The target was a DUF192 domain-containing protein from Thermincola.

Target sequence: MYIVNTSAGMVLANKVKVADKWLTRLVGLLNRKNFFAGEALLIKPCKGVHTCFMRFPIDVLFLDMNNAIIGIYKNLPPFRCTKVFSRAFQVVELPAGTVEKTGTKLGDKITIESN

Starting minibinder sequence: NEEDEEAVEILVESFVEAATRAVKEGNVEALKTYSAQTLILAKRVEAEAEEEEEEEMDEEERKLRAAVIALLKKMAATGYKLYLIVLKKKKKNQ

All structures and binding outcomes described here are predictions, with no experimental measurements behind them.

## Step 1: L72K

Binder L72, in helix 3, made only marginal contact with target F53. Replacing it with lysine was predicted to impair binding severely, and the starting design remained the parent sequence. The variant could not be placed reliably on the target, possibly because a charged side chain is poorly tolerated beside this hydrophobic surface.

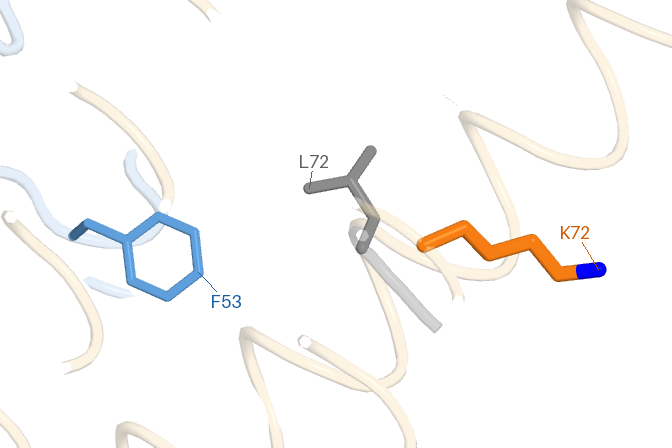
L72K is overlaid on the earlier design's pose near target F53, with the old side chain in gray, the new one in orange and the target in blue. Here and below, any dashes link polar atoms that lie close in one sampled model; the text goes by what most predictions agree on, which may be fewer bonds.

## Step 2: V45Q

Binder V45, in helix 2, rested against target W22. Glutamine was predicted to improve binding, and the edit entered the parent sequence. Q45 lay against target L26 instead, while W22 gained a hydrogen bond from binder E61 and a contact with binder L64. This closer engagement of the tryptophan probably outweighed a new approach between the positive charges of binder R65 and target R25.

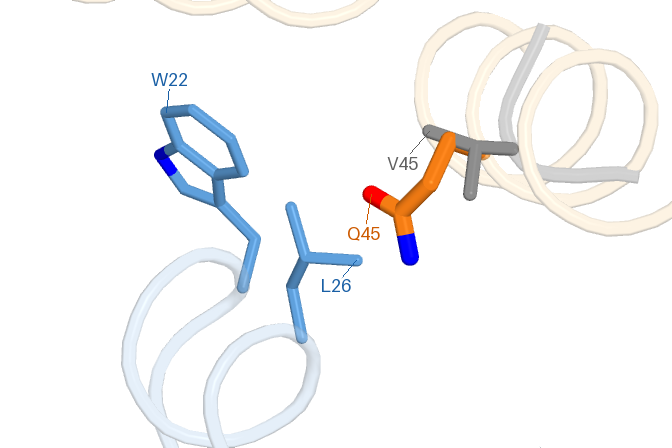
V45Q is shown with target W22 and L26.

## Step 3: Q37I

In helix 2, binder Q37 touched target F79 and R80 and hydrogen-bonded to the backbone of C81. Isoleucine gave a predicted loss and was not kept. It retained the F79 and R80 contacts and reached target C52, but its side chain could not form the hydrogen bond. That probably contributed, as did lost contacts from binder L11, I40 and L72 to target F53, C81 and L26, respectively.

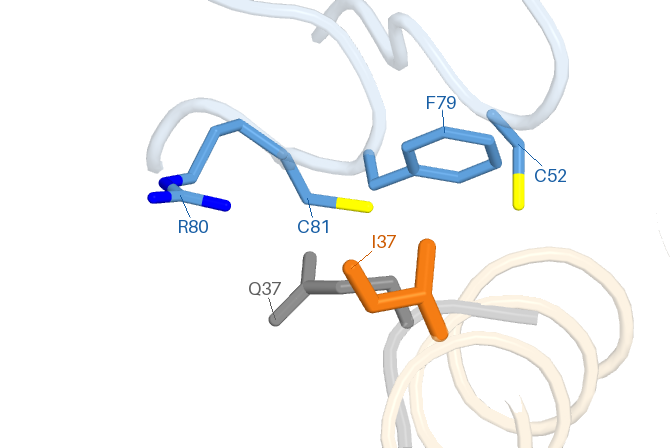
Q37I is shown with target C52, F79, R80 and C81.

## Step 4: R65F

Binder R65, in helix 3, lay against target W22 and near the like charge of R25. With phenylalanine, the design was less likely to bind, by the model, and was set aside. F65 still touched W22, and binder Q45 gained a hydrogen bond to it, but the E61 bond and L64 contact disappeared. Removing the repulsion apparently did not compensate for this rearrangement.

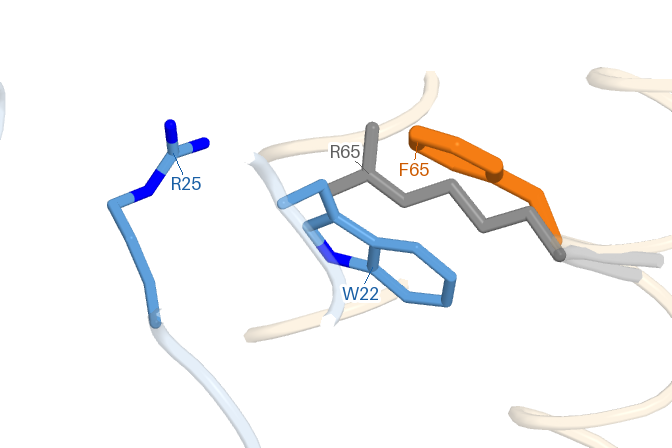
R65F appears beside target W22 and R25.

## Step 5: T38S

Binder T38, in helix 2, contacted target F53. Serine was predicted to diminish binding, leaving the parent sequence unchanged. S38 only grazed the ring, which also lost binder L11 while gaining A18 and Y34, and binder contacts with target F79 and R80 thinned. The threonine methyl group probably helped to seat F53.

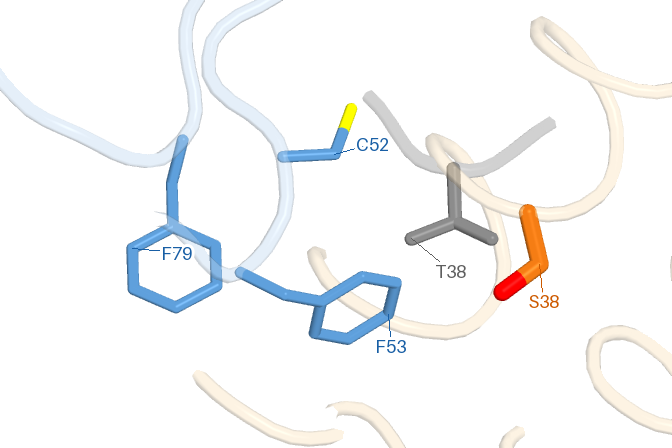
T38S is shown with target C52, F53 and F79.

## Step 6: A7F/S14W

In helix 1, binder A7 touched target L23, and binder S14 touched target F53. The paired edits produced a large predicted loss and were discarded. F7 added target V27, while W14 spread across target L30, F53, M54, R55 and F79 and hydrogen-bonded to the F53 backbone. However, binder A18 lost F79 and binder T38 lost F53. The added bulk may have disturbed the existing fit, although neither edit was tested alone.

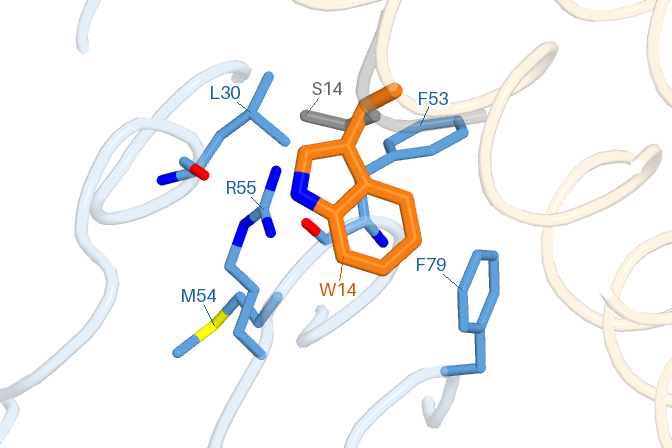
S14W appears among target L30, F53, M54, R55 and F79.

## Step 7: D4N

Binder D4, near the beginning of helix 1, leaned on target L23. Asparagine left predicted binding essentially unchanged, and the parent sequence was retained. N4 made the same contact, suggesting that the negative charge mattered little here.

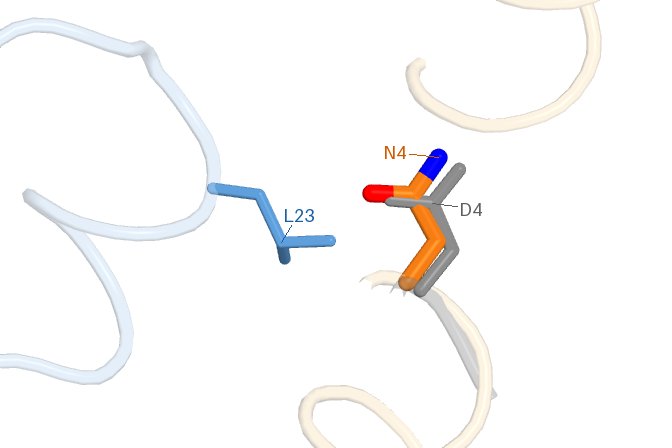
D4N is shown with target L23.

## Step 8: S14L/L41I

Binder S14 adjoined target F53, while binder L41, in helix 2, spanned target L26, H50 and C52. Together, the edits were predicted to impair binding, and neither was kept. L14 met target L30 instead, I41 no longer reached L26, and binder L11 shifted from F53 to L26. Isoleucine branches closer to the backbone and may have filled the space less well, but its effect could not be separated from that of S14L.

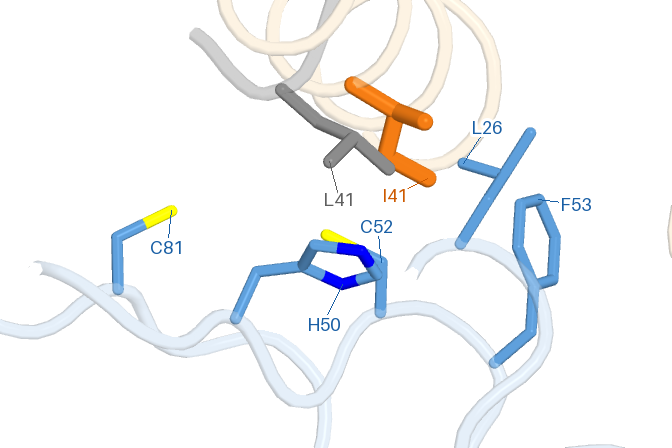
L41I is shown with target L26, H50, C52, F53 and C81.

## Step 9: Q37E/Q45V

Binder Q37 engaged target F79, R80 and the C81 backbone, and binder Q45 touched target L26. The double variant was less likely to bind, by the model, and was dropped. E37 preserved the glutamine's contacts, and binder E3 gained a salt bridge with target K21. V45 returned to target W22, which lost binder E61 and L64. Reversing step 2 could account for the result, so the effect of Q37E remained uncertain.

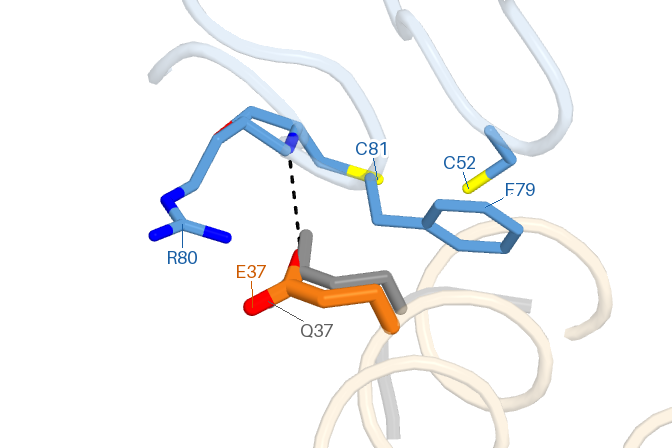
Q37E appears beside target C52, F79, R80 and C81.

## Step 10: D4N/A7Q

Binder D4 and A7 both lay against target L23. The combination was predicted to boost binding and became the parent sequence. Both new residues kept L23, Q7 and binder I10 reached target V27, and binder S14 gained target L30. Because D4N alone had been neutral, A7Q probably drove the gain, its longer side chain extending contact along the target's hydrophobic helix.

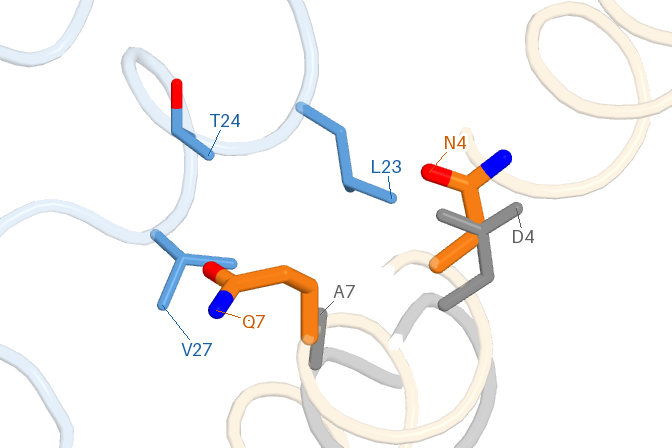
D4N/A7Q is shown with target L23, T24 and V27.

## Step 11: Y80H

Binder Y80, in helix 3, had no persistent contact with the target. Histidine made no appreciable difference to predicted binding and was not carried forward. H80 likewise stayed clear of the target, which probably explains the tolerance, although binder A18 picked up target F53.

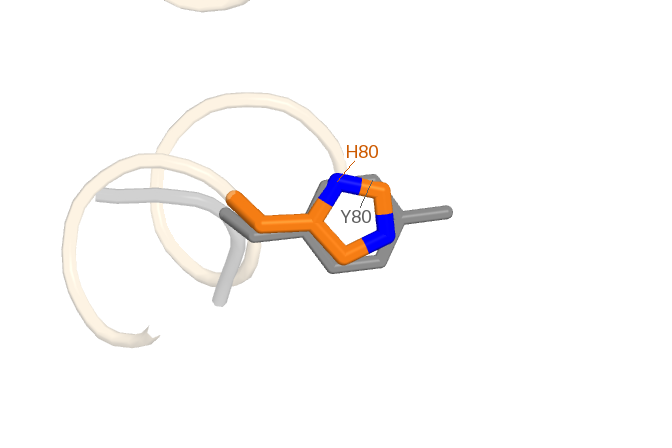
Y80H is shown with no target residue near enough to draw.

## Step 12: L64Y

Binder L64, in helix 3, flanked target W22. Tyrosine was predicted to diminish binding, so leucine stayed. Y64 still touched W22, and binder V8 gained a contact with target L23. These contacts did not explain the loss.

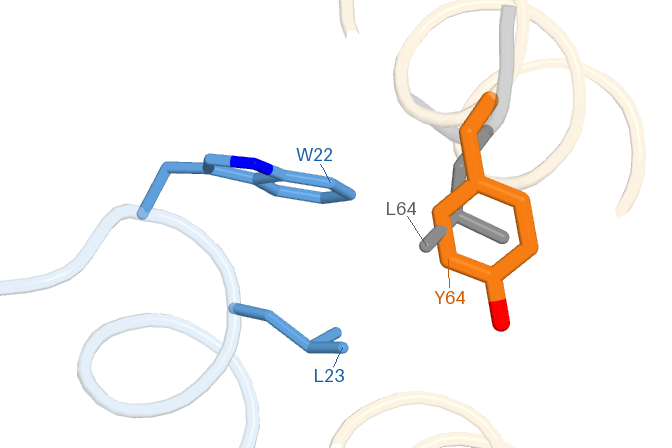
L64Y appears beside target W22 and L23.

## Step 13: E61W

Binder E61, in helix 3, both rested against target W22 and hydrogen-bonded to it. Tryptophan brought a predicted loss and was rejected. W61 kept the contact without the bond. The likely reason is that glutamate can accept a hydrogen bond from the indole NH of W22, whereas tryptophan offers no comparable acceptor.

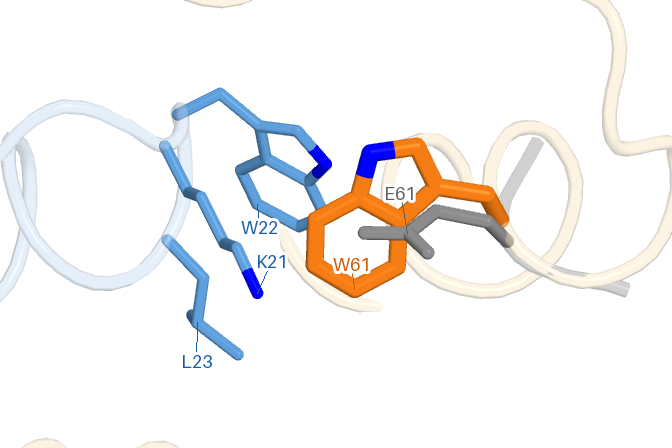
E61W is shown with target K21, W22 and L23.

## Step 14: E53A/R65Q

Binder E53, in helix 2, made no lasting target contact, while binder R65 touched target W22 close to R25. The pair was predicted to impair binding, and the parent sequence stood. A53 remained off the interface and Q65 kept W22. As in step 4, W22 gained a hydrogen bond from binder Q45 but lost the E61 bond and L64 contact. The resemblance pointed to R65Q, though a contribution from E53A could not be excluded.

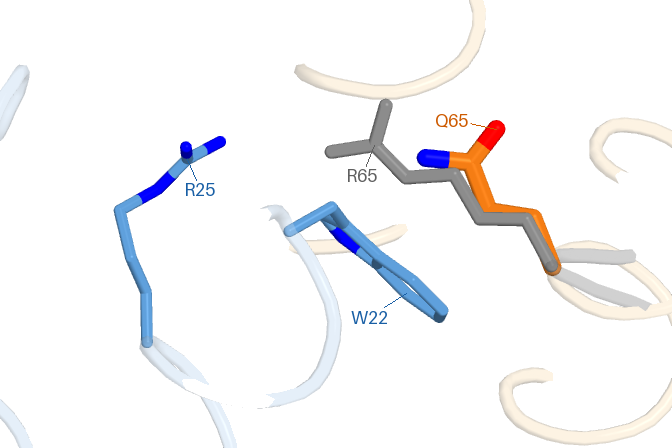
R65Q is shown with target W22 and R25.

## Step 15: G79L

Binder G79, in helix 3, had no consistent contact with the target. With leucine, the design was more likely to bind, by the model, and it became the parent sequence. L79 only brushed target F53, so the contacts explained little. Leucine favors a helix more than glycine does and may have steadied the binder's fold.

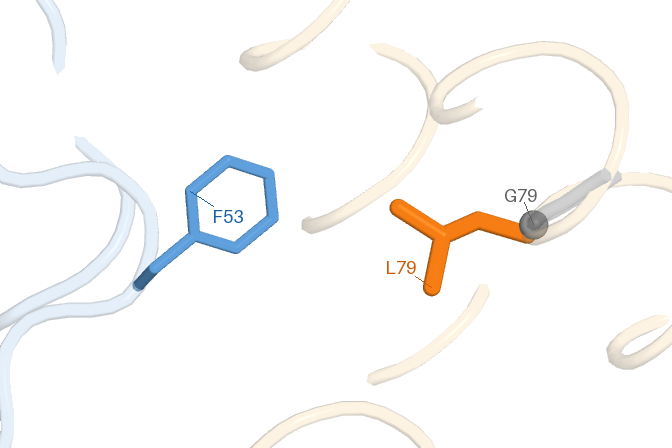
G79L appears near target F53.

## Step 16: R65T

Binder R65 still bordered target W22, with target R25 nearby. Threonine was predicted to diminish binding sharply and was not adopted. T65 touched W22, but binder E61 lost its hydrogen bond to that residue, and a salt bridge between binder E52 and target R25 disappeared. Every replacement of R65 had cost the E61 bond, suggesting that arginine held the glutamate in position from one helical turn away.

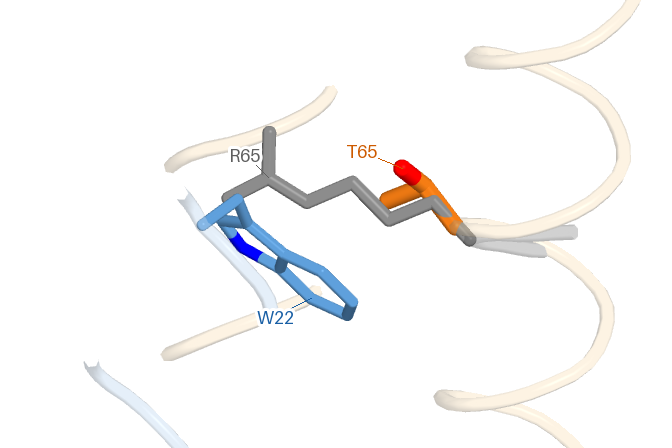
R65T is shown with target W22.

## Final design

The best design carried D4N/A7Q/V45Q/G79L, from steps 2, 10 and 15. It showed a large predicted gain over the start, and its interface was modelled with confidence.

Final sequence: NEENEEQVEILVESFVEAATRAVKEGNVEALKTYSAQTLILAKRQEAEAEEEEEEEMDEEERKLRAAVIALLKKMAATLYKLYLIVLKKKKKNQ

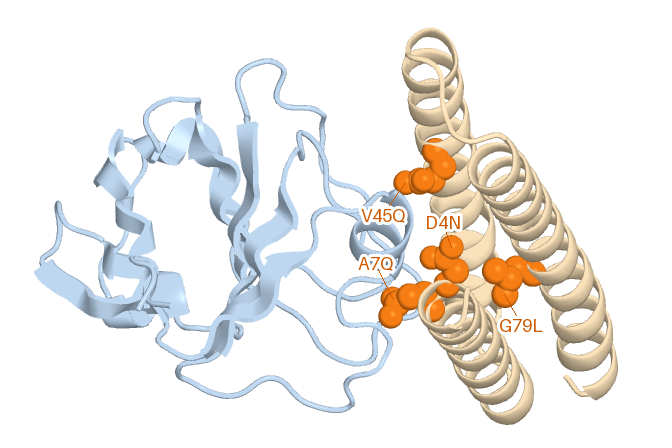
The final complex is shown with the target in pale blue, the binder in pale orange and the side chains that differ from the start as orange spheres.

## What the target wants from a binder

The predictions favored a close, largely nonpolar fit around target F53 and F79, supplied by binder L11, F15, A18, Y34, T38 and M75. Nearby, binder L41 covered target L26, H50 and C52, and binder Q37 and R44 hydrogen-bonded to the target backbone at C81 and T82. Along the target helix, glutamine was favored at binder position 45, against L26, and probably at position 7, against L23 and V27. Leucine was preferred to lysine at binder position 72 and to glycine at 79.

Target W22 was best served by a hydrogen-bond acceptor at binder position 61, leucine at 64 and arginine at 65, despite the like charge nearby. Binder E3, E17 and E52 added salt bridges to target K21, R55 and R25, respectively, although these positions were never edited.

The predictions argued against placing a positive charge at binder position 72, trimming T38, replacing R65, or exchanging the hydrogen bonds of Q37 and E61 for hydrophobic contact. Designs with new aromatic side chains at 61, 64 or 65, or at 7 and 14 together, all showed predicted losses, even when they touched more of the target.